The target is a winged helix-turn-helix domain-containing protein from Streptomyces.

Target sequence: MQETVRRPGRPRDPRVIARDETIYQLIADGRRTRSELAACTGLDRTAVQLSCQRLHRAGRIRQCLVNGSVSWSVADGTPCP

Starting antibody Fv, numbered sequentially along each chain: VH: QVQLVQSGAEVKKPGSSVKVSCKASGGSITSFATSWVRQAPGQGLEWMGWIVLFLGYTNYAQKFQGRVIITADESSNTAYMELNSLKSEDTAVYYCAKQDLPFPRPGSRKSITGLDIWGQGTMVTVSS VL: DIVLTQTPLSLPVSLGDQASISCRSSQSVNLSDGLNPLHWYLQKPGQSPKLLIYKISNRFSGVPDRFSGSGSGTDFTLKISRVEAEDLGVYFCSQRDSNSKITFGAGTKLELK

Folding the sequences together gives this model.
């Protein structure tokens, strides 16, 4: 961890950056739940959750309630699916 | 076409460690997941874990958690599986196998999500 | 954890017979868009396993059309319409769970009577 404009050194492990971007693209393509994201990527649920938390903190994705369950969507201002 | 070639057979004593290599050709190990699967004599297949080097991610079967270390080296295009604290019941053939990654891509196509390419296997014998 | 139960464990056949192998999963795998699909492998004596059927019903490259896979939910079947000598060996089903860990069935040995 560290920081630059907001934290030094943008220098996240490039592989973690790739992981987060992969998760983001899956969400943008319609994958919504932690289980779906895990199954699609092969990451475990904890790793998916950590990626989602980073993306959420960065304002790129948001949570939606679908049938009482939490799912992820791109944070673009459109209604939840 | 990807091919996987594994290191040669090994004979080990109980309590020691083994590190099996799996060299890829015809494709980069950063483009797919590499699984390790073992098979004791006369027994079935047992998944040990995998590495996705591009994502910096490893996942291990619970049975092997704490004893197995799966790594990969992009510059040599080689994956490794290290099993520590060997016991006689670890006597098995150890396979590496390629697993297609179902990631979204521009022009995304049907992905094979099974273990489609296998190494030739490495016999590891653990005996006193 | 997913448990895959294969039946039978041994299947004696004559060449030309139809063969049917069952794989039952302890968890439903019918997620949207085919995630966590079921796969079949054949291991011939002295060889590495080879992918045979992926995602329940898709034949892998080079697999003859006498092999077919089917099923949904927790029940899956591999069929061989006319067994040939090259089909003898051990068949394994496999599945990836929601935590992306792979499980194999115990295997079904297809062997001559």
């Amino acid at each position: 961890m560290q920081e630059t404009v907001r934290r030094p050194g943008r220098p996240r492990d490039p592989r973690v950056i790739a992981r987060d971007e992969t998760i983001y693209q899956l969400i943008a393509d319609g994958r919504r739940t932690r289980s779906e994201l895990a199954a699609c990527t092969g990451l475990d649920r904890t790793a998916v959750q950590l990626s989602c938390q980073r993306l959420h903190r960065a304002g790129r994705i948001r949570q939606c309630l679908v049938n009482g369950s939490v799912s992820w969507s791109v944070a673009d201002g459109t209604p939840c699916p | 076409q990807v091919q996987l070639v594994q290191s040669g057979a090994e004979v080990k004593k109980p309590g020691s460690s083994v590190k099996v290599s799996c060299k890829a050709s015809g494709g980069s190990i950063t483009s797919f997941a590499t699984s390790w699967v073992r098979q004791a004599p006369g027994q079935g297949l047992e998944w040990m874990g995998w590495i996705v080097l591009f994502l910096g991610y490893t996942n291990y079967a619970q049975k092997f958690q704490g004893r197995v270390i799966i790594t990969a080296d992009e510059s040599s295009n080689t994956a490794y599986m290290e099993l520590n604290s060997l016991k006689s019941e670890d006597t098995a053939v150890y396979y590496c196998a390629k697993q297609d990654l179902p990631f979204p891509r521009p022009g995304s196509r049907k992905s094979i999500t099974g273990l489609d390419i296998w190494g030739q296997g490495t016999m590891v014998t653990v005996s006193s | 954890d997913i448990v895959l139960t294969q039946t039978p464990l041994s299947l004696p056949v004559s060449l030309g017979d139809q063969a049917s192998i069952s794989c039952r999963s302890s968890q439903s795998v019918n997620l949207s868009d085919g995630l966590n699909p079921l796969h079949w492998y054949l291991q011939k004596p002295g060889q590495s396993p080879k992918l045979l059927i992926y995602k329940i019903s898709n034949r892998f490259s080079g697999v003859p059309d006498r092999f077919s896979g089917s099923g949904s939910g927790t029940d899956f079947t591999l069929k061989i319409s006319r067994v040939e000598a090259e089909d003898l060996g051990v068949y394994f089903c496999s599945q990836r769970d929601s935590n992306s860990k792979i499980t194999f069935g115990a295997g079904t040995k297809l062997e001559l009577k």

All structures and changes in binding described here are computed by a model, not measured.

What does heavy Tyr57→Lys do to the starting design, our template? This CDR-H2 tyrosine lies against target Leu43, Asp44 and Ala47, hydrogen bonding to both the side chain and backbone of Asp44.

Prediction: The variant ranks lower, and the model cannot place it reliably. Lysine could pair with Asp44, but a flexible chain is probably a poor substitute for a broad ring with a hydroxyl.

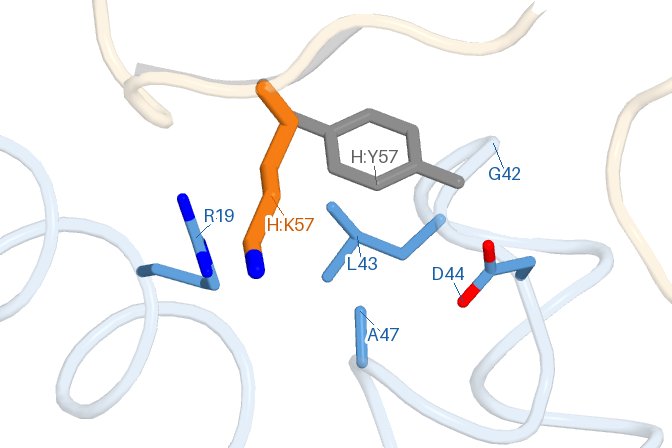
Heavy Tyr57→Lys on the template's pose, with the old side chain gray, the new one orange, and target residues including Leu43 and Asp44 blue. These views use one predicted model apiece and draw its polar contacts as dashes; the text counts only contacts that most of the models share.

How does light Ser98→Tyr fare? The serine, in CDR-L3, hydrogen bonds to target Arg45.

Prediction: The ranking is about level, so the template stays. Tyrosine packs against target Ser35 and Arg45 and bonds to Arg45 through its own backbone, while light Leu31 gains contact with target Ala39. The new contacts may simply offset the serine's lost bond.

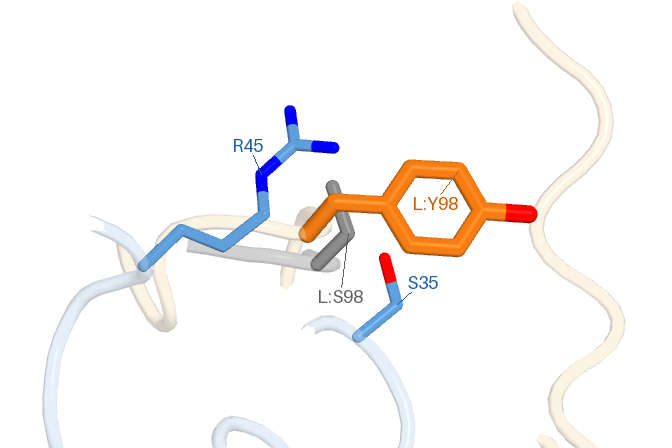
Light Ser98→Tyr beside target Ser35 and Arg45.

What if heavy Leu55→Arg is paired with light Asp33→Ile? The CDR-H2 leucine rests on target Ala18, Arg19 and Leu43, its backbone bonding to Arg19. The CDR-L1 aspartate forms a salt bridge with target Arg31.

Prediction: Together they rank lower, with no dependable pose. One puts positive charge near Arg19 and the other removes a salt bridge, so either could be responsible.

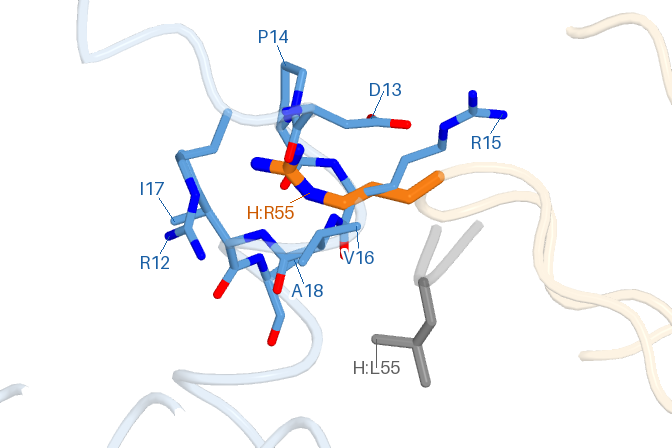
Heavy Leu55→Arg on the template's pose, with target Arg12 through Ala18.

Can heavy Tyr57→Ala stand in for the ring that covers target Leu43, Asp44 and Ala47?

Prediction: Alanine ranks lower and leaves the binding position uncertain. A methyl group presumably neither fills the space nor replaces the hydroxyl as a partner for Asp44.

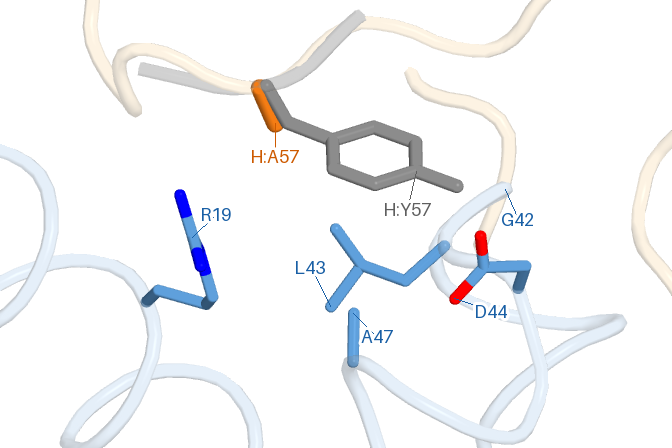
Heavy Tyr57→Ala on the template's pose, near target Leu43, Asp44 and Ala47.

What follows from light Ser32→Lys with light Asn99→Tyr? The CDR-L1 serine hydrogen bonds to target Glu36. The CDR-L3 asparagine sits against target Asp44 and Arg45 and bonds to the Arg45 backbone.

Prediction: This trial ranks lower, and no convincing complex emerges. Both replacements enlarge a small polar residue and might crowd the interface, but their effects cannot be separated.

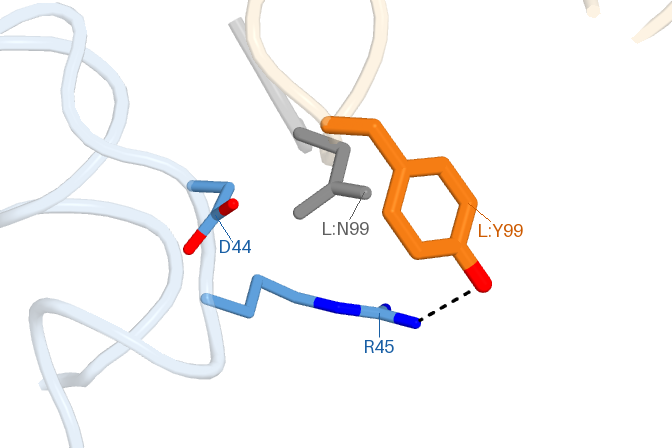
Light Asn99→Tyr beside target Asp44 and Arg45.

Consider heavy Tyr57→Arg with heavy Asn59→Thr: where do they rank? The tyrosine holds target Leu43, Asp44 and Ala47, whereas its CDR-H2 neighbor only grazes Gly42 and Asp44.

Prediction: They rank lower than the template, without a settled pose. Losing tyrosine is the likelier cause, given the earlier trials, although the threonine may contribute.

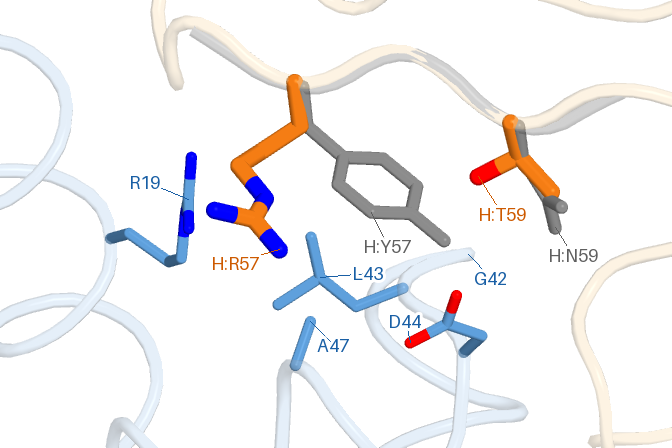
Heavy Tyr57→Arg and Asn59→Thr on the template's pose, near target Gly42, Leu43 and Asp44.

How about heavy Tyr57→His, which offers a different ring to target Leu43, Asp44 and Ala47?

Prediction: Histidine also ranks lower, and its placement is unreliable. It is aromatic and can hydrogen bond, but it is shorter, which suggests that tyrosine's size and reach matter.

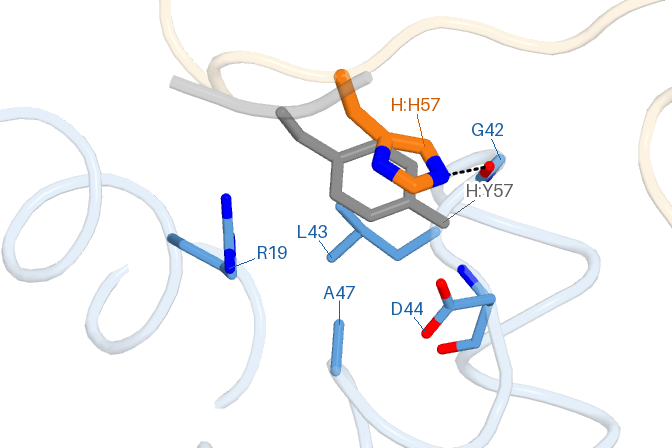
Heavy Tyr57→His near target Leu43, Asp44 and Ala47.

What happens with heavy Gly56→Asp? The backbone of this CDR-H2 glycine hydrogen bonds to target Arg19.

Prediction: The design ranks lower and has no trustworthy pose. Although aspartate could attract Arg19, the loop may need a backbone shape that glycine adopts more easily.

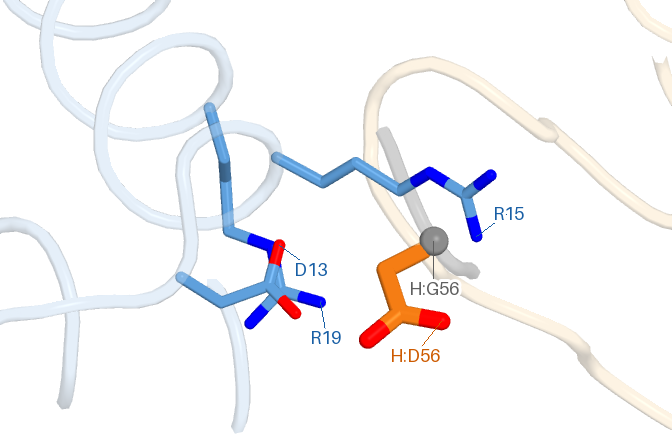
Heavy Gly56→Asp near target Asp13, Arg15 and Arg19.

What do heavy Thr30→Arg and light Asn99→Asp do together? The CDR-H1 threonine has no lasting contact with the target. The asparagine touches target Asp44 and Arg45, bonding to the latter's backbone.

Prediction: The pair ranks higher, and both replacements enter the template. Aspartate keeps the asparagine's contacts and adds a salt bridge to Arg45, against which light Ser98 now also packs. Heavy Arg30 makes no steady contact. Adding a complementary charge without changing shape is a plausible explanation, though neither replacement is tested alone.

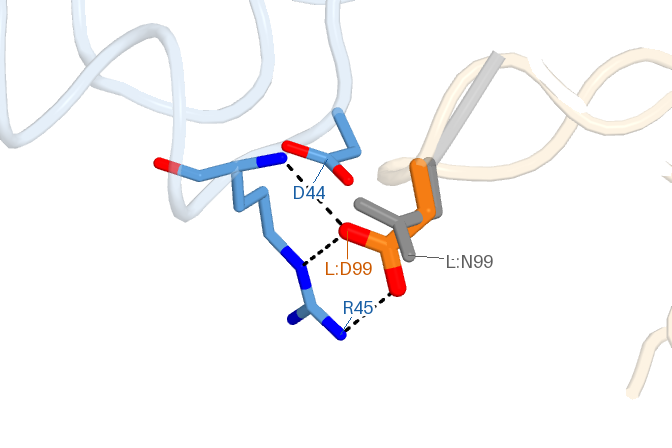
Light Asn99→Asp beside target Asp44 and Arg45.

Where do heavy Leu101→Tyr and light Asp99→Arg take the design? The CDR-H3 leucine just brushes target Thr41, while the aspartate touches Asp44 and makes its salt bridge and backbone bond with Arg45.

Prediction: It ranks far lower, and the model finds no firm arrangement. Reversing the charge beside Arg45 probably turns attraction into repulsion, but the larger tyrosine could also interfere.

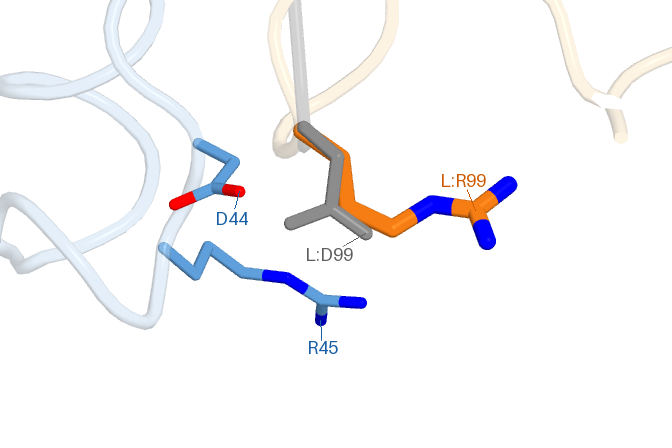
Light Asp99→Arg on the template's pose, beside target Asp44 and Arg45.

What about heavy Tyr57→Leu with light Ser98→Gln? In this template the tyrosine covers target Gly42 and Leu43 and still bonds to Asp44. The serine leans on target Arg45 and hydrogen bonds to it.

Prediction: Far lower is where this pair ranks, with its pose unresolved. Leucine cannot hydrogen bond through its side chain, and light position 98 accepted a large residue earlier, so suspicion falls on losing tyrosine. Glutamine's share remains unknown.

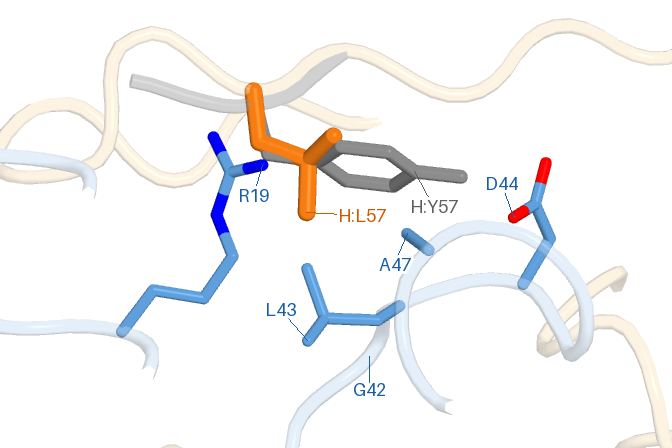
Heavy Tyr57→Leu on the template's pose, near target Gly42, Leu43 and Asp44.

What does the added methyl group of light Ser100→Thr do? This CDR-L3 serine sits against target Gly42 and hydrogen bonds to the backbone of Ala38 and Leu43.

Prediction: The variant ranks far lower and cannot be positioned with confidence. Threonine keeps a hydroxyl, but so close to the target's backbone there is probably no room for a branch.

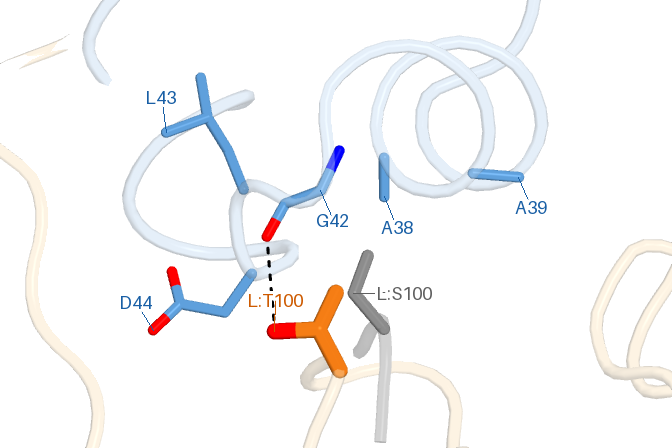
Light Ser100→Thr near target Ala38, Gly42 and Leu43.

How does heavy Ser111→Ile compare? This CDR-H3 serine has no consistent contact with the target.

Prediction: It ranks higher, and isoleucine joins the template. The new residue makes no steady contact either, while light Asp33 switches its salt bridge from target Arg32 to Arg31. The contacts do not explain the gain, though an effect on loop shape is possible.

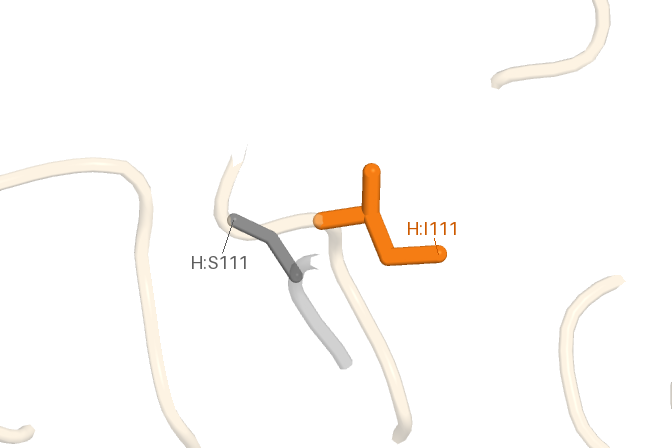
Heavy Ser111→Ile, with no target residue close enough to draw.

What comes of light Arg96→Ala? The CDR-L3 arginine presses against target Ala39 and hydrogen bonds to its backbone.

Prediction: Alanine ranks far lower, yielding no reliable complex. Ala39 lies near the end of a helix, where exposed backbone carbonyls suit a positively charged donor, and alanine presumably loses both that interaction and the packing.

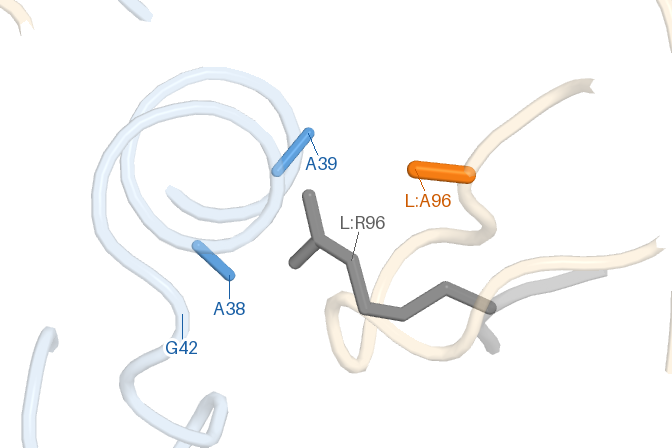
Light Arg96→Ala near target Ala38, Ala39 and Gly42.

What is the effect of heavy Pro104→Leu? This CDR-H3 proline touched target Leu26 in the starting design but has no steady contact in the template.

Prediction: The replacement ranks higher and is carried forward. Leucine itself makes no lasting contact. However, heavy Phe103 now packs against target Leu26, heavy Tyr57 against Arg19 and light Leu35 against Ala39, while heavy Phe54 leaves Ala18. Removing proline's backbone constraint may let the loop settle differently.

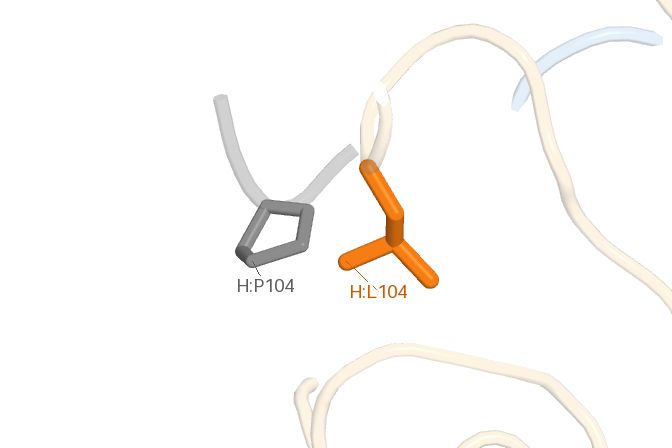
Heavy Pro104→Leu, with the earlier binder laid onto the new pose and no target residue close enough to draw.

The best design overall carries heavy Thr30→Arg, Pro104→Leu and Ser111→Ile, plus light Asn99→Asp. It ranks far higher than the start in predicted binding, with moderate confidence in its modelled interface.

Final sequence: VH: QVQLVQSGAEVKKPGSSVKVSCKASGGSIRSFATSWVRQAPGQGLEWMGWIVLFLGYTNYAQKFQGRVIITADESSNTAYMELNSLKSEDTAVYYCAKQDLPFLRPGSRKIITGLDIWGQGTMVTVSS VL: DIVLTQTPLSLPVSLGDQASISCRSSQSVNLSDGLNPLHWYLQKPGQSPKLLIYKISNRFSGVPDRFSGSGSGTDFTLKISRVEAEDLGVYFCSQRDSDSKITFGAGTKLELK

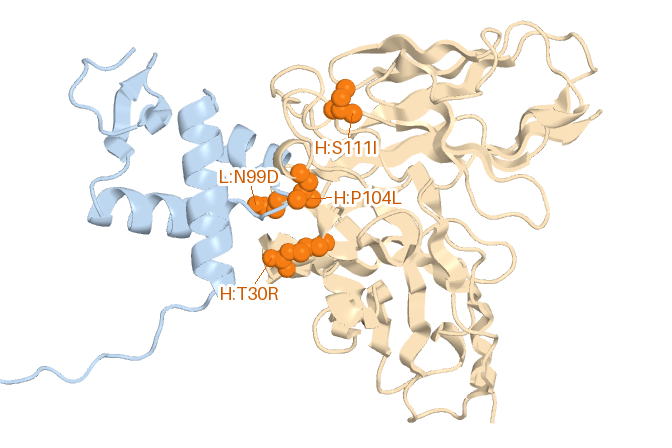
The final complex, with the target pale blue, the binder pale orange and the changed side chains as orange spheres.

What, then, does this target want? The predictions favor a close fit around its stretch from Ala39 to Arg45. Heavy position 57 is best served by tyrosine, which combines broad packing with hydrogen bonding to target Asp44. The light chain supplies arginine at 96 for the Ala39 backbone, aspartate at 99 for Arg45, and a small, unbranched serine at 100 for the Gly42 and Leu43 backbone. Light position 98 is more forgiving, accepting serine or tyrosine.

Around this center, the best model keeps heavy Leu55 and Gly56 at target Arg19, heavy Phe103 against Thr22, Leu26 and Thr41, and light Ser32 bonded to Glu36. Hydrophobic residues at heavy 104 and 111 are favored too, apparently indirectly.

The predictions argue against replacing heavy Tyr57 or Gly56, shortening light Arg96, or branching light Ser100. Less certainly, since the evidence comes from paired replacements, they discourage positive charge facing target Arg19 or Arg45.